The target was a bacterial DUF2267 domain-containing protein, possibly a single domain of it, with the sequence: MTQPQEIVHASRQFQDWLSALKTRAMFATHNQSFASMRSVMHRLRRYMNTDQVLAFADALPPLPRGLFIEGWRPCPALDLVSEQQLAREVYDDLTAHHSPPDTIVRDVLTIMAKQLDAHNAKIAGEQLPPVLQPLWPNSGQTA

The starting design was a 74-residue minibinder with the sequence: SRARKRRIARELRRRYERELAGLPPELRRQFEDILDDFLNEDDPDDDAEVIAILIILRAPGQQETIRFEDRARR

Here is the predicted structure of the unmutated complex.
């Protein structure tokens, strides 16, 4: 069975994201990475207005974009006051299956920022709730 | 291989029983779910010389870690 090059690339790219997260968060399985990334994305978007969600999604490669948008409906953005608030929501999503690290939100954001090209990383970072923007690495990339 | 992963899972269960059995049942549930993922994932590294697995279990105010390494060659 032959697949178009764009499909092969997208699959390999997303697998790289999941493997990088697995290593960073010290997960035992790729399923833990996938479920954690999905939970962070779905909880995060609740704190973004419609324009921010669409701009963030447009900065992502096809597979993470589809994951980020899955099941999304426009609604007024909620207020996020801390990284820990979001991390607790992710913990609650996952606790029946596994327990992510306390750092799961920054771990996912770090992987996303590192895997995106510079242009898309900048656009995506600008859409984040203000309390999370300092977690988005890159402003001193020479280190 | 499936046999290798089943052997690793049995060893991890023995370690859990020995070291963590008195802990809250939610940790046991997490542990078993992770083992099920491990046994069912199609991983190209299943034939690697070394298989390393790290399981981290968390409940409010509590974190437990189980490490295991299995070497294929002797």
């Amino acid at each position: 069975m032959t697949q178009p090059q764009e499909i092969v690339h997208a699959s390999r790219q997303f697998q790289d994201w999941l493997s990088a997260l697995k290593t960073r968060a010290m997960f035992a399985t790729h399923n833990q990475s996938f479920a954690s990334m999905r939970s962070v994305m779905h909880r995060l978007r609740r704190y973004m207005n419609t324009d921010q969600v669409l701009a963030f999604a447009d900065a992502l490669p096809p597979l993470p974009r589809g994951l980020f948008i899955e099941g999304w409906r426009p609604c007024p953005a909620l207020d996020l006051v801390s990284e820990q608030q979001l991390a607790r929501e992710v913990y609650d999503d996952l606790t029946a299956h596994h327990s992510p690290p306390d750092t799961i939100v920054r771990d996912v954001l770090t992987i996303m920022a590192k895997q995106l090209d510079a242009h898309n990383a900048k656009i995506a970072g600008e859409q984040l709730p203000p309390v999370l923007q300092p977690l988005w690495p890159n402003s001193g990339q020479t280190a | 291989s499936r046999a290798r992963k089943r052997r690793i899972a049995r060893e991890l269960r023995r370690r859990y029983e020995r070291e963590l059995a008195g802990l809250p049942p939610e940790l046991r549930r997490q542990f078993e779910d992770i083992l099920d993922d491990f046994l069912n994932e199609d991983d190209p590294d299943d034939d690697a010389e070394v298989i390393a697995i790290l399981i981290i279990l968390r409940a409010p105010g509590q974190q437990e870690t189980i490490r295991f390494e299995d070497r294929a060659r002797r």

The site comprised two segments of the target, Ser19 to Gln32 and Tyr91 to Asp102, each partly helix and partly loop. In the starting design, the binder's second helix placed Gln30 against target His98, Ile34 against Gln32 and His98, and Asp37 against Thr29 and Asn31, with a hydrogen bond to the latter. In the following loop, binder Glu41 lay on target Thr29 and hydrogen-bonded to the backbone of His30 and Asn31. Along the binder's first strand, Ile53 met target Ala28, Leu54 met Met26, and Arg58 rested on Ser99 while forming a salt bridge with Asp102.

All structures and binding effects described here were computed, and none was tested by experiment. Each variant carried one replacement in the binder and was compared with the template, meaning the best design up to that point.

## Variant 1: Gln30Ile

Gln30Ile, in the second helix, was predicted to weaken binding. The glutamine had lain against target His98, whereas the isoleucine variant could not be placed reliably on the target. A branched, nonpolar side chain may suit this position less well than a flexible amide, but there were no dependable new contacts to support that reading. The starting design remained the template.

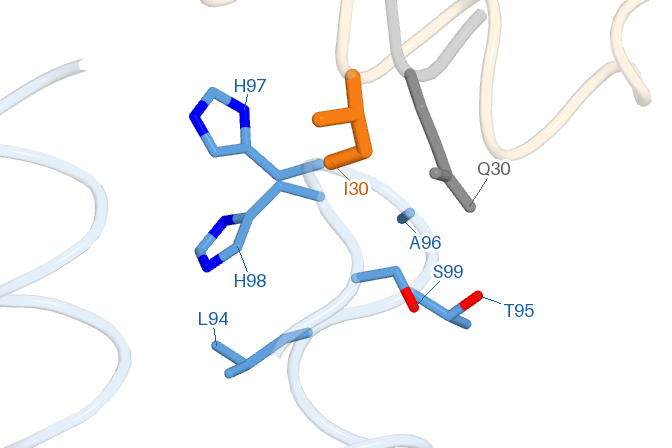
Gln30Ile is overlaid on the template's pose, with the old side chain in gray, the new one in orange and target residues Leu94 to Ser99 in blue. These views use one predicted model apiece and draw its polar contacts as dashes; the discussion ignores those that don't recur across predictions.

## Variant 2: Gln30Ser

Gln30Ser also ranked lower and was not kept. Again the model gave no trustworthy arrangement of the complex, so the fate of the contact with target His98 was unknown. Serine is polar but short, and together with the isoleucine result this suggested that the position benefited from glutamine's reach, perhaps along with its amide group.

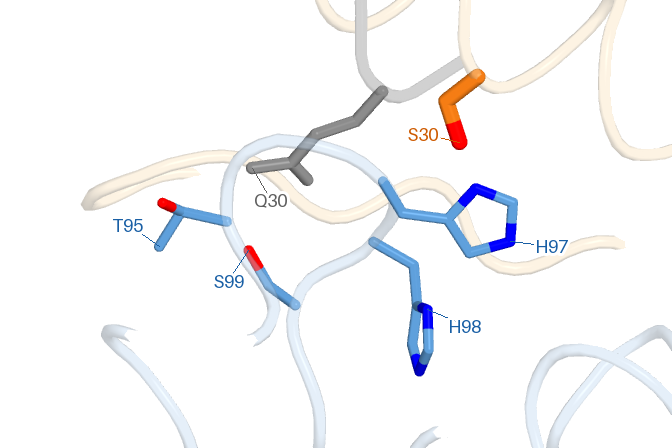
Gln30Ser is shown with target Thr95, His97, His98 and Ser99.

## Variant 3: Leu54Arg

Leu54Arg, in the first strand, was predicted to strengthen binding greatly. Leucine had simply rested against target Met26. Arginine preserved that contact, hydrogen-bonded to the backbone of target Ala25, and paired its own backbone with that of Met26. Elsewhere, binder Gln30, Phe38 and Ala52 came into contact with target Ala96, Ala28 and Met26, respectively, while binder Glu41 lost its bond to the Asn31 backbone.

Arginine has a nonpolar stem that can lie along a methionine and a tip that donates hydrogen bonds, a combination that probably suited the place where the target's helix gave way to a loop. This variant became the template.

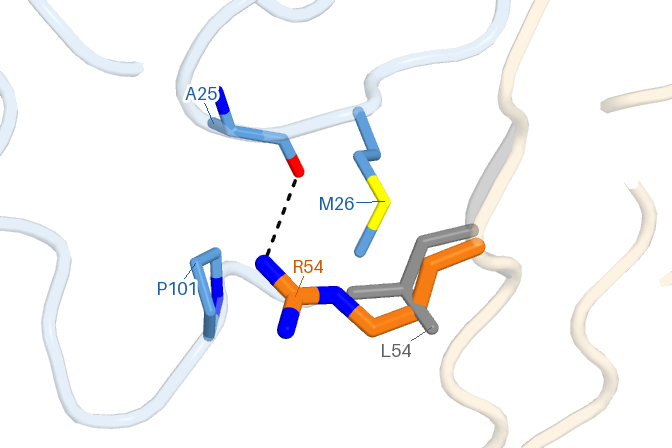
Leu54Arg is shown with target Ala25, Met26 and Pro101, the previous binder being superimposed on the new pose.

## Variant 4: Asp43Ser

With Asp43Ser, in the loop after the second helix, the modelled interface improved. The aspartate had only grazed target Lys22 and His30, and the serine made just a marginal contact with His30. Nearby, binder Asp45 gained a hydrogen bond to target His30, although binder Gln30 drew away from Ala96. The benefit was probably indirect: removing a charge from this acidic loop may have let its other residues settle more favorably. Ser43 was carried forward with Arg54.

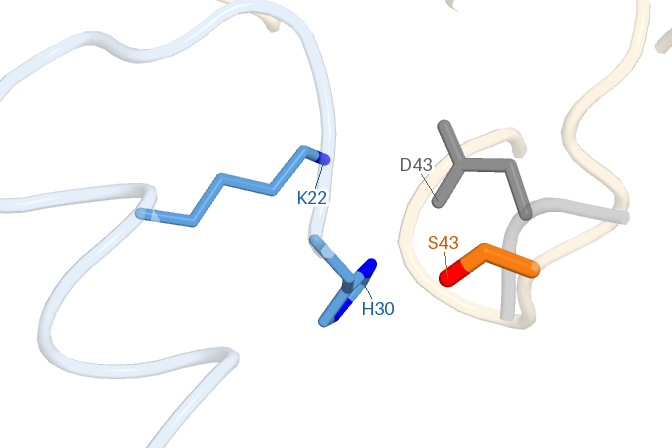
Asp43Ser is shown beside target Lys22 and His30.

## Variant 5: Glu64Leu

Glu64Leu, in the second strand, was predicted to improve binding. Neither side chain had a persistent contact with the target. At the interface, binder Gln30 gained a hydrogen bond to the backbone of target Thr95 and a contact with His97, while binder Asp45 lost a hydrogen bond to Ser19 and Arg58 no longer rested on Ser99. These mixed, distant changes did not clearly explain the gain, which may have arisen within the binder's own fold. Leu64 joined Ser43 and Arg54 in the template.

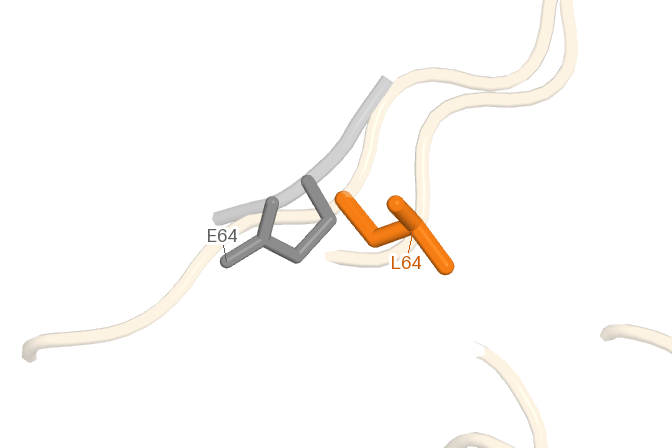
Glu64Leu is shown with no target residue near enough to be drawn.

## Variant 6: Glu41Asn

The modelled interface deteriorated with the loop replacement Glu41Asn. In the template, the glutamate lay against target Thr29 and His30 and hydrogen-bonded to both the backbone and the side chain of His30. Asparagine merely brushed Asn31, and binder Phe38 also lost its contact with target Ala28. The shorter, uncharged side chain apparently could not stand in for the carboxylate at His30, and Glu41 was retained.

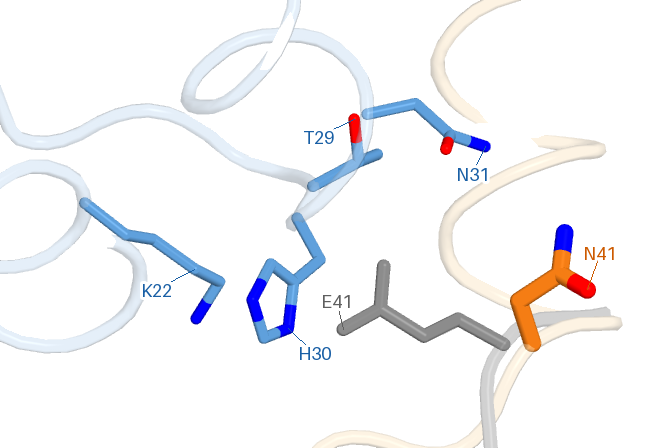
Glu41Asn is shown among target Lys22, Thr29, His30 and Asn31.

## Variant 7: Arg58Leu

Arg58Leu, in the first strand, was predicted to impair binding severely. The arginine had formed a salt bridge with target Asp102, leaned on Tyr91, and made backbone hydrogen bonds to Tyr91 and Ser99. With leucine, no reliable binding geometry emerged. Leucine cannot pair with a carboxylate, so loss of the charge partner for Asp102 was a plausible cause. The template was unchanged.

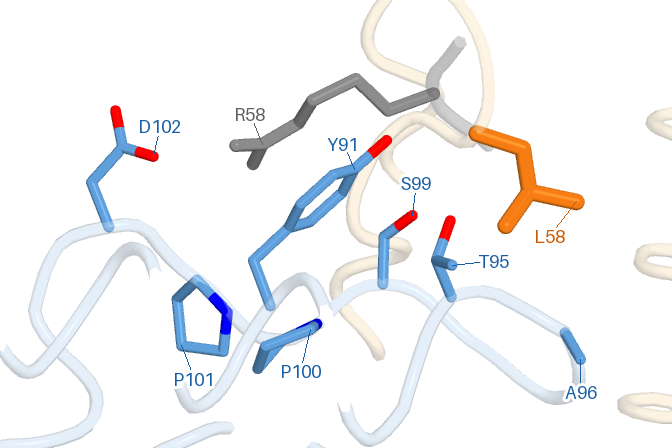
Arg58Leu is overlaid on the template's pose, with target residues including Tyr91, Ser99 and Asp102.

## Variant 8: Arg15Glu

Arg15Glu, in the first helix, left predicted binding essentially unchanged. Neither the arginine nor the glutamate engaged the target in a sustained way, which probably explained why even a reversal of charge was tolerated. The replacement was not adopted.

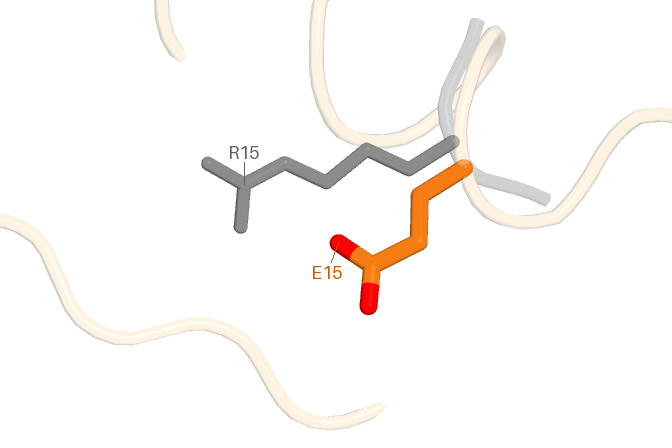
Arg15Glu is shown without target residues, none being close by.

## Variant 9: Ile34Val

Ile34Val, in the second helix, ranked far lower than the template. Isoleucine had sat against target His98, whereas valine made only glancing contacts with Ala28, Gln32, His97 and His98. The two side chains are chemically alike and differ by one carbon, so the result suggested that the extra length was needed to meet the histidine closely. Ile34 was kept.

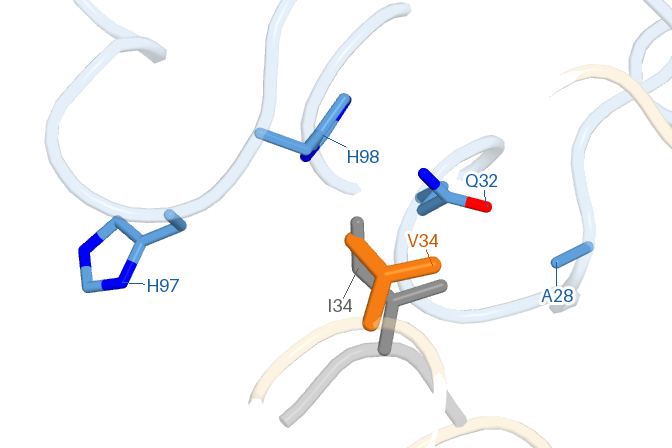
Ile34Val is shown with target Ala28, Gln32, His97 and His98.

## Variant 10: Arg54Gly

Arg54Gly was predicted to weaken binding markedly. The hydrogen bonds to target Ala25 and Met26 disappeared along with the packing against Met26, and the glycine backbone bonded instead to that of Ala28. Binder Phe38 also parted from target Ala28, and binder Asp45 lost its salt bridge with Lys22. Glycine offers no side chain and makes a strand more flexible, which may have shifted this edge of the interface. Arg54 stayed in the template.

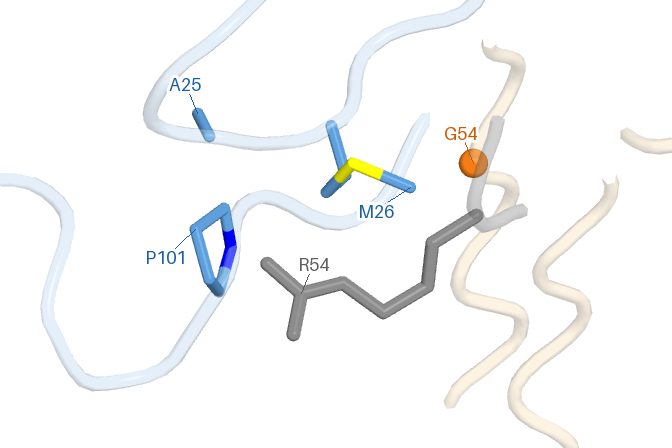
Arg54Gly is shown with target Ala25, Met26 and Pro101.

## Variant 11: Ile56Val

With Ile56Val, in the first strand, the modelled interface deteriorated sharply. Isoleucine had spanned target Ser99 and Pro101, but valine reached only Ser99, and binder Arg54 lost its hydrogen bond to the backbone of target Ala25. Nonpolar contact with the proline ring may have helped to hold the strand in position against both segments of the site. The variant was set aside.

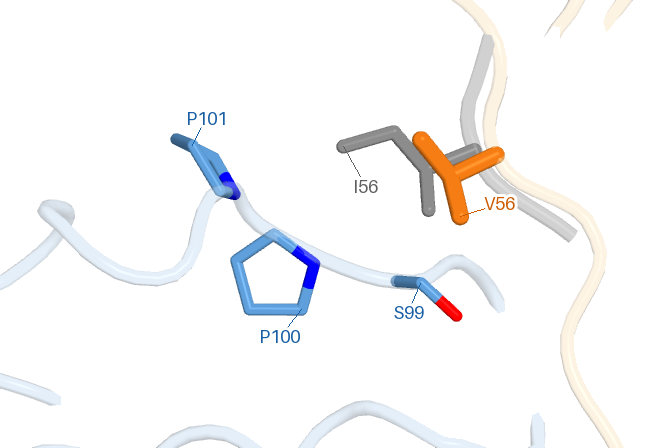
Ile56Val is shown next to target Ser99, Pro100 and Pro101.

## Variant 12: Ile56Ser

Ile56Ser likewise ranked far lower. Serine lost the contact with target Pro101 and scarcely reached Ser99, and the bond from binder Arg54 to target Ala25 was again absent. New contacts of binder Gln30 with target Ala96 and of binder Arg58 with Ser99 did not compensate. Since a smaller nonpolar residue and a smaller polar one both fared poorly, the position appeared to need enough bulk to reach Pro101. Ile56 was retained.

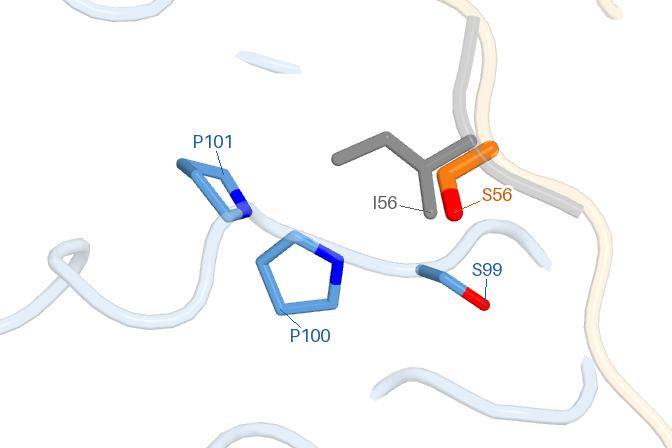
Ile56Ser is shown with the target stretch from Ser99 to Pro101.

## Variant 13: Phe38Val

Phe38Val, in the second helix, was predicted to impair binding and was not carried forward. Phenylalanine had contacted target Ala28, and valine contacted both Ala28 and Thr29, so the contacts alone did not account for the result. The aromatic ring may have filled the space better, or valine's lower preference for helices may have played a part.

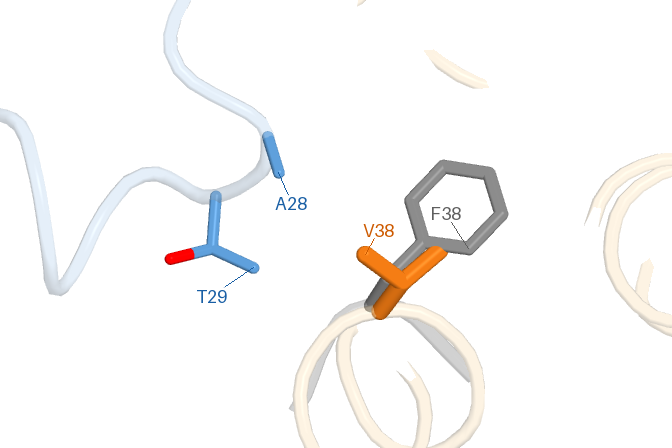
Phe38Val is shown beside target Ala28 and Thr29.

## Variant 14: Asp45Val

The loop replacement Asp45Val ranked lower. The aspartate had formed a salt bridge with target Lys22, whereas valine only skimmed Ser19 and His30. A nonpolar side chain had little to offer this polar patch, and loss of the charge pair was the likely cause. The template kept Asp45.

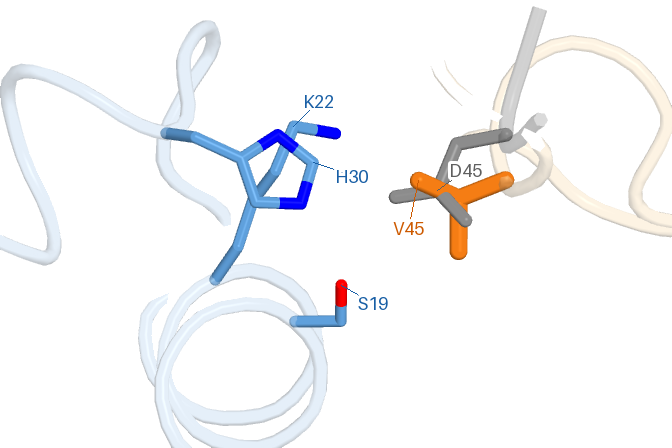
Asp45Val is shown with target Ser19, Lys22 and His30.

## Variant 15: Asp37Tyr

Asp37Tyr, in the second helix, was predicted to weaken binding greatly. Tyrosine preserved the aspartate's contact with target Thr29 and added one with Asn31. Binder Glu41 also regained its bond to the Asn31 backbone, and binder Arg58 its packing against target Ser99. These gains left the outcome unexplained, although the bulky ring or the missing negative charge may have been unfavorable at this polar surface. Asp37 was retained.

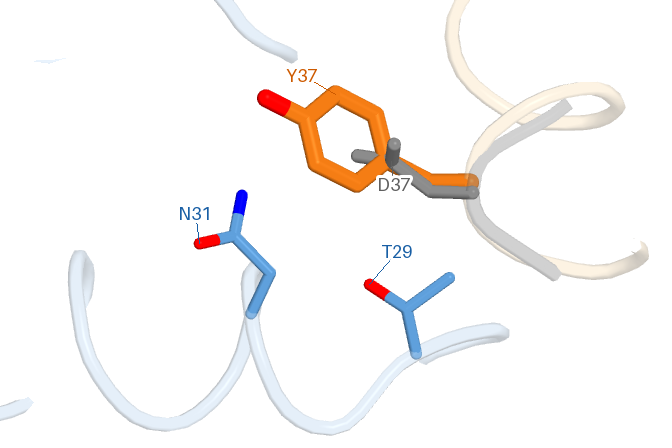
Asp37Tyr is shown with target Thr29 and Asn31.

## Variant 16: Leu57Ser

Leu57Ser, in the first strand, ranked far lower and was not adopted. The leucine had made only slight contact with target Ser99, yet the serine variant could not be positioned on the target with any certainty. So small a contact was unlikely to explain the effect. Leucine may instead have stabilized the strand that presented its neighbors, Ile56 and Arg58.

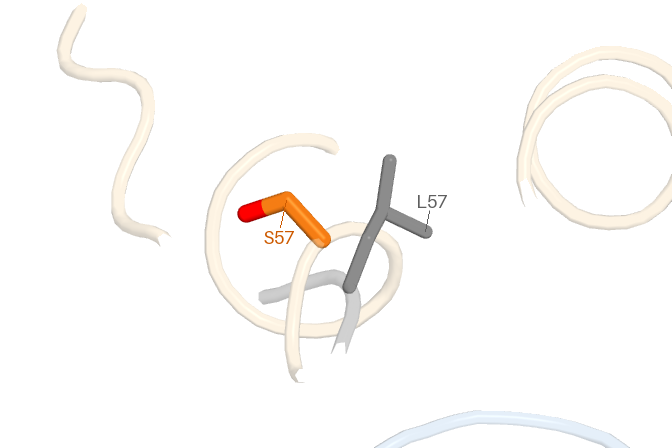
Leu57Ser is overlaid on the template's pose, with no target residue close enough to appear.

## The final design and the preferences of the site

The best design was variant 5, which combined Leu54Arg, Asp43Ser and Glu64Leu. It ranked far higher than the starting design, and its interface was predicted with confidence.

Its sequence was: SRARKRRIARELRRRYERELAGLPPELRRQFEDILDDFLNEDSPDDDAEVIAIRIILRAPGQQLTIRFEDRARR

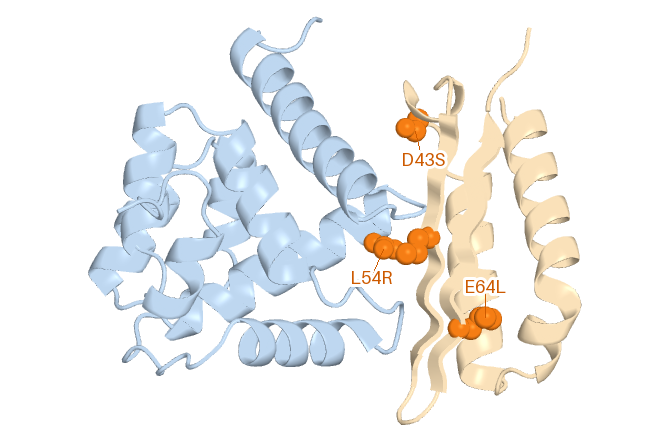
The final complex is shown with the target in pale blue, the binder in pale orange, and the side chains introduced by Asp43Ser, Leu54Arg and Glu64Leu as orange spheres.

The predictions favored a binder that engaged both segments of the site through a strand, a helix and the loop between them. On the strand, they favored arginine at position 54, to lie along target Met26 and bond to the Ala25 backbone, and at position 58, to pair with target Asp102. Between these, isoleucine at position 56 reached target Ser99 and Pro101. Binder Ile53 contacted target Ala28 but was never varied.

On the helix, the preferred residues were a long polar glutamine at position 30 near target Thr95 and His97, isoleucine at 34 against His98, a compact aspartate at 37 beside Thr29, and phenylalanine at 38 over Ala28. In the loop, acidic side chains were favored where they had partners, binder Glu41 with target His30 and binder Asp45 with target Lys22, while serine ranked above aspartate at the peripheral position 43. Leucine was favored at positions 57 and 64 despite little or no direct contact.

The predictions argued against shortening the nonpolar side chains at positions 34, 38, 56 and 57, even by a single carbon at 34 or 56. They also disfavored neutral replacements at 41, 45 and 58, isoleucine or serine at 30, glycine at 54 and tyrosine at 37.